# Single mutations in a nanobody against a YokE-like PH domain

The target is a YokE-like PH domain-containing protein from Actinomycetes; the sequence used here may represent one domain of it.

Target sequence: MPVPRPLRERCREFLGIDGEIRYIFPALAFGGGAGFIFVVTDDQVAVISTGAMSRGTPRSVWGSYPRGTRIGPVETGVGASFEFGGAVFELDDEYVPVVNAADAEIFARDSLPRDPLPDL

Starting nanobody (VHH): EVQLVESGGGLVQPGGSLTLSCAASGSDFSLYNMAWYRQAPGKKRELVAGIDTDGDADYMDSVKGRFTISRDNAKNSVYLQMNSLRAEDTAVYYCAAVLNSGSFTEPYWGQGTLVTVSS

The predicted pose of the binder on its target:
């Protein structure tokens, strides 16, 4: 299920974002109890605390990383998890494709060959 | 730049208590979200407890009700009171600080303090 529009707009206002939120997903710190929202724009990956509920109101910024920072890989099994910024997060399975899409966007940009001919 | 020094680790029996301290220097402590993380050998680092600039605290489920995070901005310090300790709490505990800002900001980490819970 996509993140609801009201939560997406609260995150936009909280971070002061003028541009597009490319990807957004909730996560919990490993072991539960601390909720976060990851917000991916053209420029950054922001990690926002929401308190005990991963889809709660944004409270504080717990990291902001250059857009090229890989979020995954997401490990699956009993549940989905990933390591980011030195810590482990848990993710509902419905958001695994969102993380994969965000990372694939990086690889598509970085793995494209340079165009050696058109302007040479 | 923020420098973080943890202290208070040691050997404790199951059911015991221990208080960890983290002293910060080099910047305005009141602007930073603070957290305790832990890492046991062969395991991934996990968030134990966090406390934001407003003093709102969050805990991982397995420590809730046993651990208390607190901060004292006048002393540039954050604390972790650990009660009812279990063998599973054995780990190196790290203090982390994150500037509460929407601009590029990554955590600062301390060097860690070892907590061993053993009979």

The site takes in the target's strand residues from Arg59 to Pro66, a glycine-rich loop from Phe30 to Gly33, and short stretches around Gly51 and Ala87. The nanobody meets it with its framework and its three variable loops, CDR1, CDR2 and CDR3. Residues are numbered sequentially along each chain, not by an antibody scheme.

All structures and outcomes here are computed predictions, untested by experiment. Each variant adds one mutation to the current lead, which at first is the starting design.

## Ser101 to Met

Changing the binder's Ser101 to Met, in CDR3, makes predicted binding far weaker. Serine only grazes target Val61, yet with methionine the nanobody has no reliable placement on the target. So light a contact does not explain the loss.

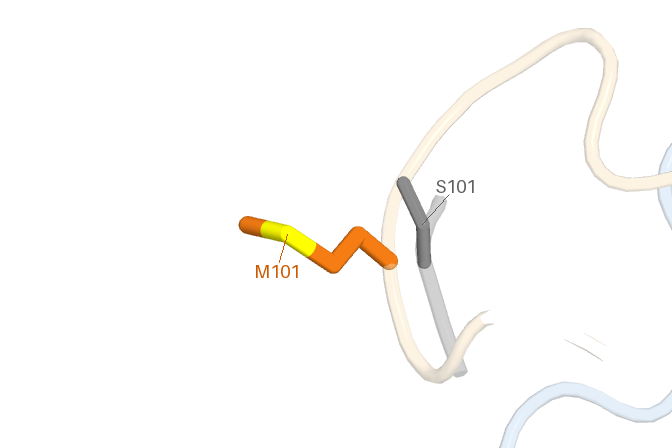
Ser101 to Met, with the old side chain gray and the new one orange; target residues, blue in other close-ups, are too distant to appear. Only one of the repeated predictions is pictured each time, with dashes for its possible hydrogen bonds; the description keeps to bonds found in a majority of the models.

## Thr105 to Leu

The Thr105 to Leu variant is predicted to bind far worse. This CDR3 threonine rests against target Gly63 and shares a main-chain hydrogen bond with target Ser64. The variant's binding mode is uncertain. Backbone pairing holds two chains close together, so there may be too little room for leucine.

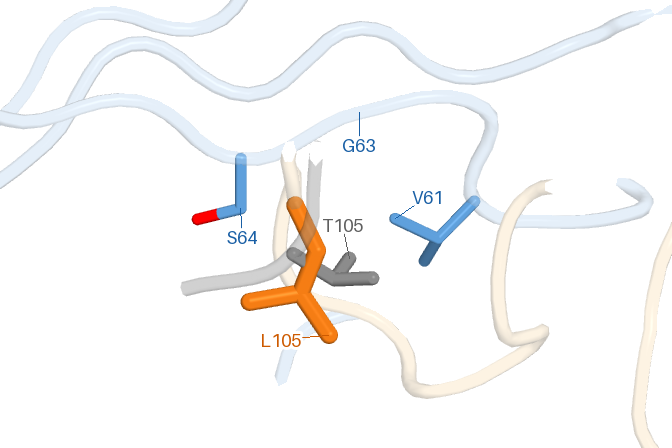
Thr105 to Leu, overlaid on the lead's pose beside target Val61, Gly63 and Ser64.

## Phe104 to Gln

Predicted binding falls sharply on mutating Phe104 to Gln. In the current lead, this CDR3 residue lies against target Asp43, Gln44, Tyr65 and Pro66. Glutamine yields no dependable complex, perhaps because a flexible, polar amide cannot replace the broad nonpolar face of a ring.

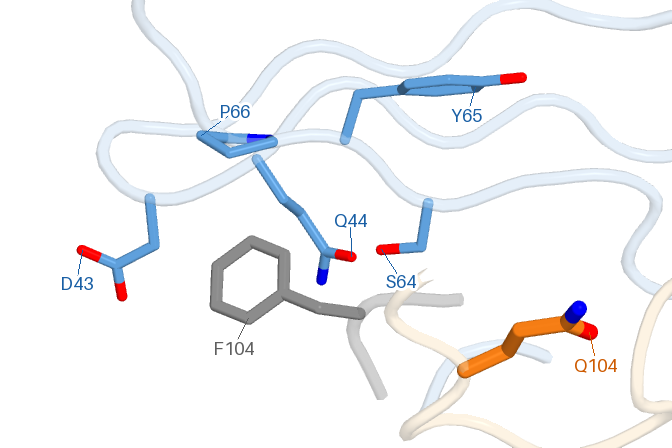
Phe104 to Gln, overlaid on the lead's pose with target Asp43, Gln44, Ser64, Tyr65 and Pro66.

## Asn100 to Ser

Shortening Asn100 to Ser in CDR3 gives much weaker predicted binding. Asparagine contacts target Ser60 and hydrogen-bonds to the backbone of target Val61, whereas the variant cannot be placed with confidence. Serine also forms hydrogen bonds, but its hydroxyl may not reach the same partner.

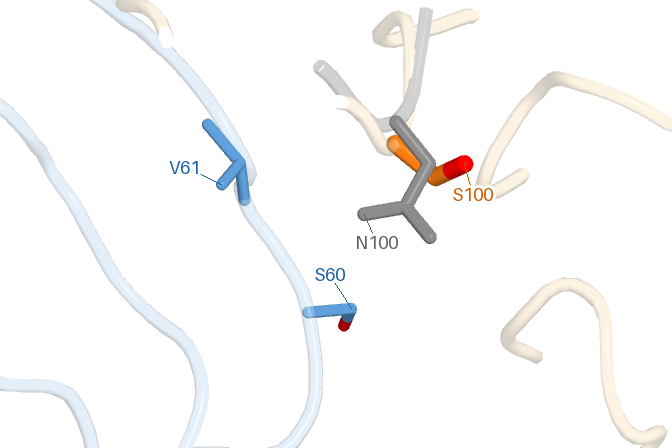
Asn100 to Ser, overlaid on the lead's pose near target Ser60 and Val61.

## Phe104 to Tyr

With the mutation Phe104 to Tyr, the nanobody is expected to bind far worse. Tyrosine keeps the ring that meets target Tyr65 and Pro66, but no convincing complex results. Its added hydroxyl may be crowded or poorly solvated. Taken with glutamine, this suggests that the position favors a nonpolar side chain.

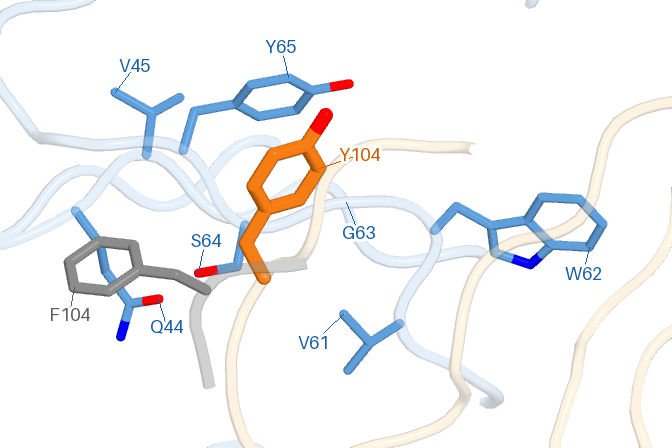
Phe104 to Tyr, overlaid on the lead's pose among target Gln44, Val45 and Val61 through Tyr65.

## Ser101 to Leu

Ser101 to Leu greatly weakens predicted binding. Serine's glancing contact with target Val61 gives way to an uncertain arrangement of the two proteins. As with methionine, a larger hydrophobic group may disturb the shape of CDR3, though the contacts do not show this.

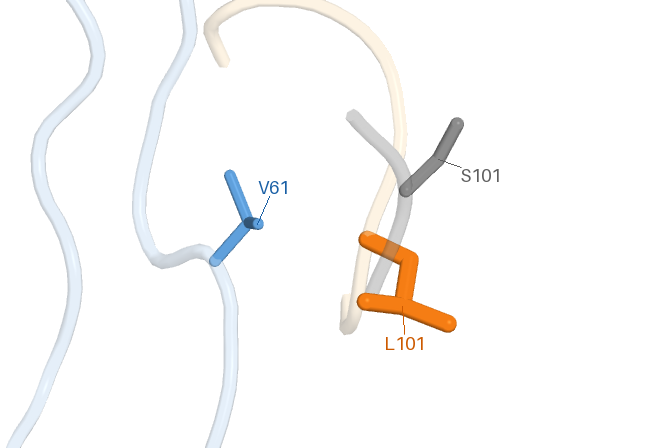
Ser101 to Leu beside target Val61.

## Pro107 to Val

Mutating Pro107 to Val produces a much poorer predicted binder. This CDR3 proline only brushes target Tyr65 and Gly85, and the valine variant has no well-defined position on the target. Proline's ring restricts the backbone, so its value may lie in shaping the loop.

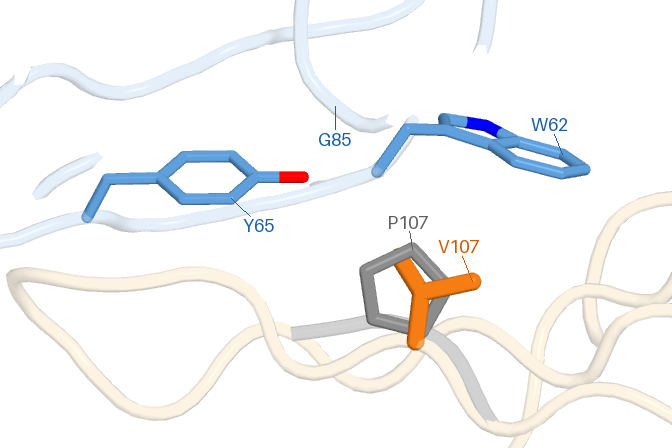
Pro107 to Val, overlaid on the lead's pose with target Trp62, Tyr65 and Gly85.

## Pro107 to His

For Pro107 to His, predicted binding is far weaker. Histidine offers a polar aromatic ring where proline skims target Tyr65 and Gly85, but no trustworthy complex emerges. That two such different replacements fare alike supports a structural role for proline.

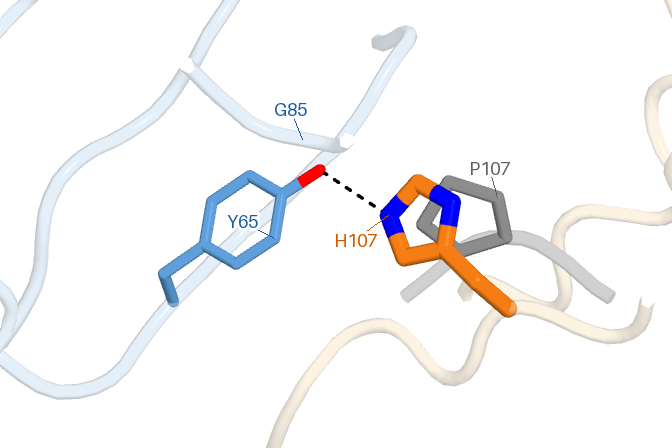
Pro107 to His near target Tyr65 and Gly85.

## Ser101 to Arg

The Ser101 to Arg variant is predicted to bind worse, though the drop is smaller than with methionine or leucine. Serine has little contact with target Val61 to lose, and the variant's placement is unreliable. All three replacements are larger than serine, which suggests a preference for a small residue. The starting design remains the current lead.

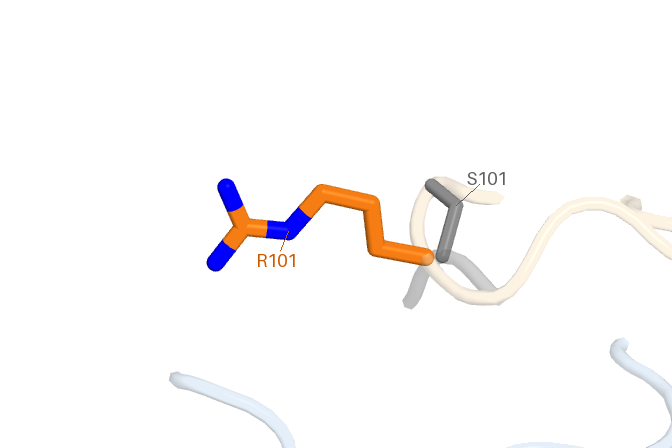
Ser101 to Arg, with no target residue near enough to draw.

## Tyr59 to Phe

Changing Tyr59 to Phe in CDR2 strengthens predicted binding, and this variant becomes the current lead. With or without its hydroxyl, the residue only grazes target Gly32, Gly33 and Ala34. Elsewhere, binder Gly102 gains a backbone hydrogen bond to target Ser64. The local contacts do not explain the improvement, which may reflect a small shift in how the nanobody sits.

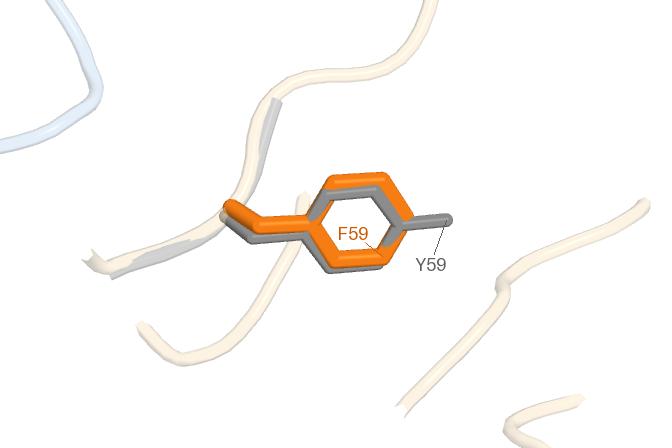
Tyr59 to Phe, with no target residue close enough to show.

## Asn100 to Ser with Phe59 present

Applied to the new lead, Asn100 to Ser makes predicted binding far weaker. Asparagine still hydrogen-bonds to the backbone of target Val61 in this lead, and serine again leaves the complex uncertain. The same result in two backgrounds strengthens the inference that the amide's reach matters.

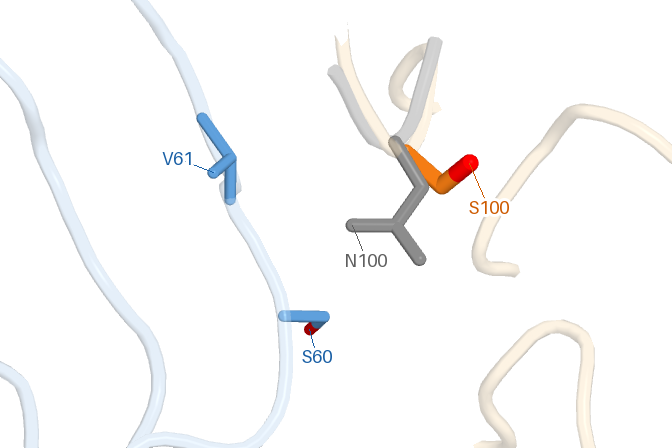
Asn100 to Ser beside target Ser60 and Val61.

## Asn33 to Leu

A nanobody carrying Asn33 to Leu, in CDR1, is predicted to bind much worse. Asparagine lies against target Trp62 and supplies another hydrogen bond to the backbone of target Val61. Leucine is similar in size, but its side chain cannot make that bond, a plausible reason why the variant finds no secure placement.

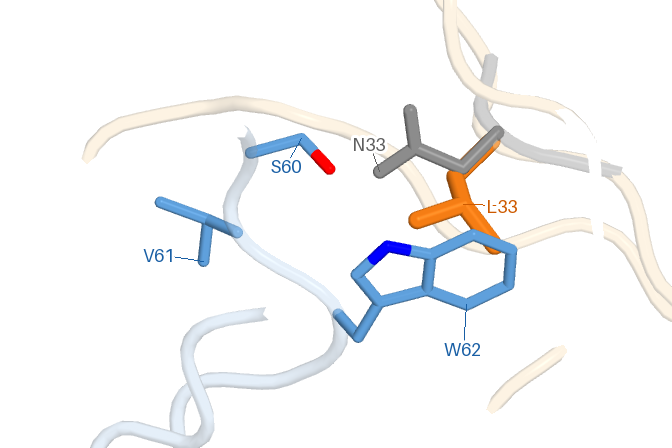
Asn33 to Leu, overlaid on the lead's pose with target Ser60, Val61 and Trp62.

## Asp58 to Gly

Asp58 to Gly causes a large loss in predicted binding. The CDR2 aspartate touches target Ala34 and Gly51 and hydrogen-bonds to the backbone of target Ala52. Glycine removes the side chain and makes the main chain more flexible; either effect could account for the lack of a reliable complex.

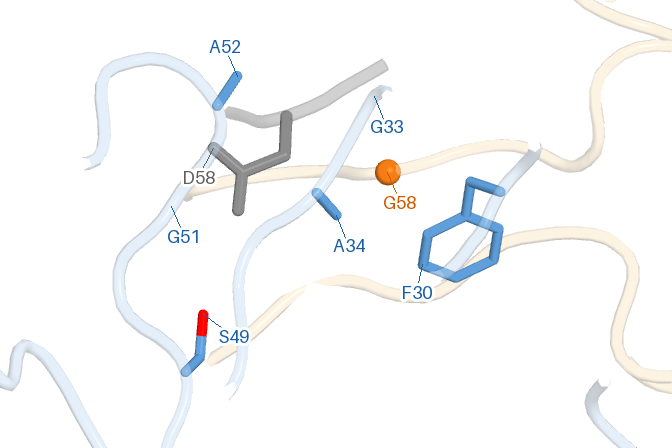
Asp58 to Gly among target Phe30, Gly33, Ala34, Ser49, Gly51 and Ala52.

## Ser101 to Leu with Phe59 present

In this background, Ser101 to Leu gives much weaker predicted binding. Serine now lightly touches both Val61 and Ser64 of the target, while leucine leaves the binding mode unresolved. Phe59 has not made this position tolerant of leucine.

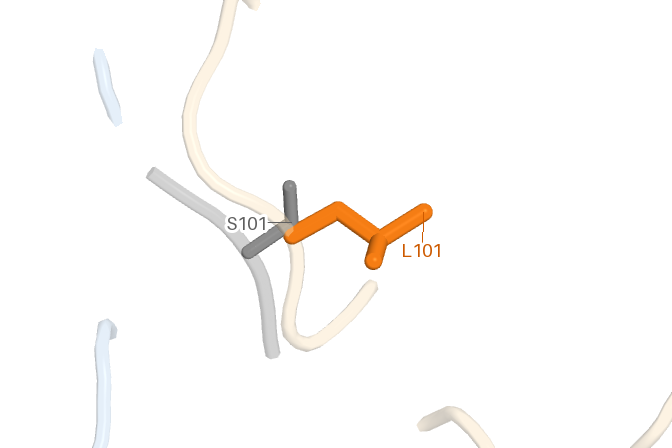
Ser101 to Leu, with no target residue within drawing range.

## Leu99 to Phe

Enlarging Leu99 to Phe in CDR3 lowers predicted binding steeply. Leucine makes only marginal contact with target Val61, and the variant cannot be positioned reliably. The interface offers no clear explanation, although the ring might crowd the binder's own loop.

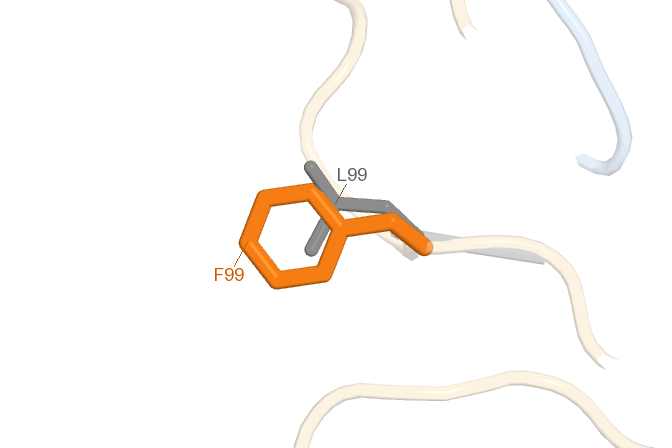
Leu99 to Phe, with no target residue near enough to appear.

## Thr105 to Ser

The Thr105 to Ser variant is predicted to bind better and becomes the current lead, retaining Phe59. Serine keeps the main-chain hydrogen bond with target Ser64 but gives up the contact with target Gly63. Binder Asp52 now meets target Ser60, and binder Lys44 replaces Glu46 against target Phe30.

Leucine and serine together suggest that this position favors a small side chain. Removing threonine's methyl group may let the surrounding interface settle, even at the cost of a local contact.

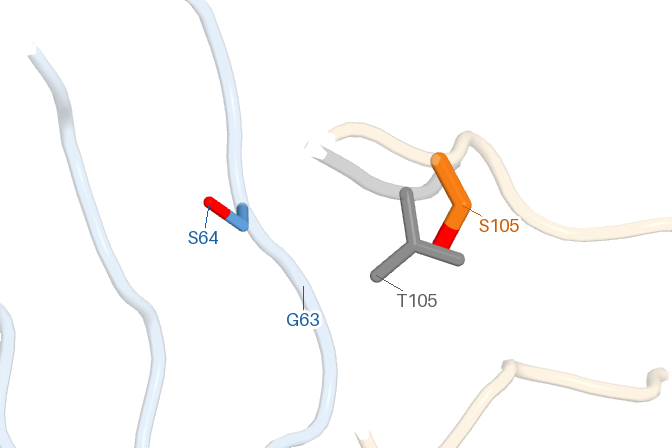
Thr105 to Ser beside target Gly63 and Ser64.

## Gly102 to Thr

Predicted binding is stronger after mutating Gly102 to Thr, and this CDR3 change joins Phe59 and Ser105 in the current lead. The backbone hydrogen bond to target Ser64 persists. The gains lie elsewhere: binder Glu46 returns to target Phe30, and binder Asp52 adds a hydrogen bond to target Ser60. Threonine allows fewer backbone conformations than glycine, so it may help by steadying the loop.

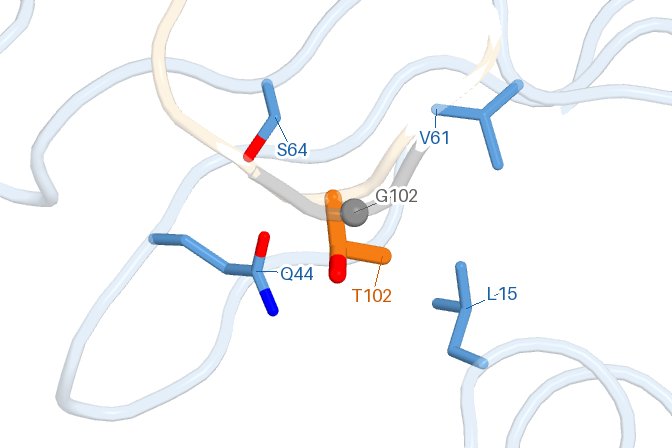
Gly102 to Thr with target Leu15, Gln44, Val61 and Ser64.

## Val98 to Ile

Val98 to Ile leaves predicted binding about the same, and the current lead keeps valine. Either residue at this CDR3 position rests against target Trp62. Both are branched and hydrophobic, well suited to an indole ring, and the extra carbon appears to be tolerated without benefit.

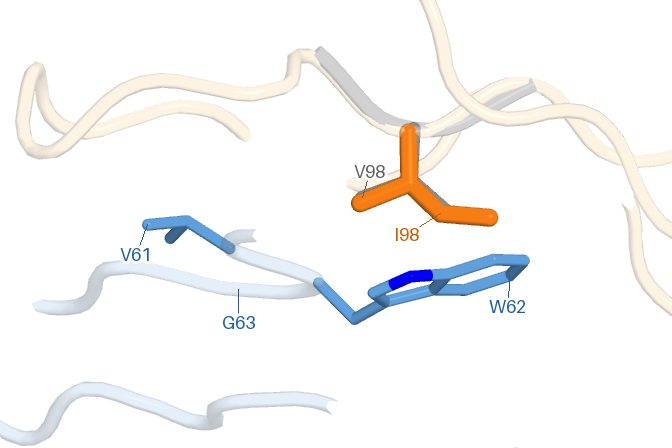
Val98 to Ile beside target Val61, Trp62 and Gly63.

## Tyr59 to Phe, Gly102 to Thr and Thr105 to Ser together

The best design of the series carries these three mutations. It is predicted to bind far better than the starting nanobody, and its interface is modelled with confidence.

Final sequence: EVQLVESGGGLVQPGGSLTLSCAASGSDFSLYNMAWYRQAPGKKRELVAGIDTDGDADFMDSVKGRFTISRDNAKNSVYLQMNSLRAEDTAVYYCAAVLNSTSFSEPYWGQGTLVTVSS

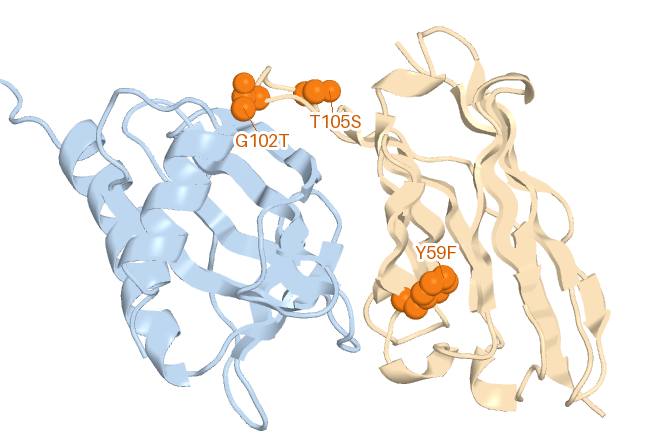
The whole final complex, with the target pale blue, the binder pale orange and the side chains that differ from the start as orange spheres.

## What this target wants from a binder

The predictions favor a binder that hydrogen-bonds to the target's backbone at Val61 and Ser64. Asparagines at binder positions 33 and 100 serve the former, and backbone hydrogen bonds at positions 102 and 105 serve the latter. Threonine is preferred to glycine at 102, and serine is the best residue tried at 105. In CDR2, binder Asp58 bonds to the backbone of target Ala52 and, in the final complex, forms a salt bridge with target Arg59, while binder Asp52 bonds to target Ser60.

Nonpolar packing accompanies these bonds. The predictions favor phenylalanine at binder position 104, against target Tyr65 and Pro66, and accept valine or isoleucine at 98, against target Trp62. Phenylalanine is also preferred to tyrosine at 59, despite little direct contact. Framework residues, including Tyr37, Lys44, Leu47, Asp61 and Trp109, cover the target's glycine-rich loop region and the stretch from Gly86 to Val88, though no variant tests their importance.

The changes to avoid, according to the predictions, are leucine at binder position 33, serine at 100, glycine at 58, polar groups at 104, added bulk at 99, 101 or 105, and replacement of Pro107. Leu99, Ser101 and Pro107 scarcely touch the target, yet every substitution tried there weakens predicted binding, which suggests that preserving the shape of CDR3 matters alongside its direct contacts.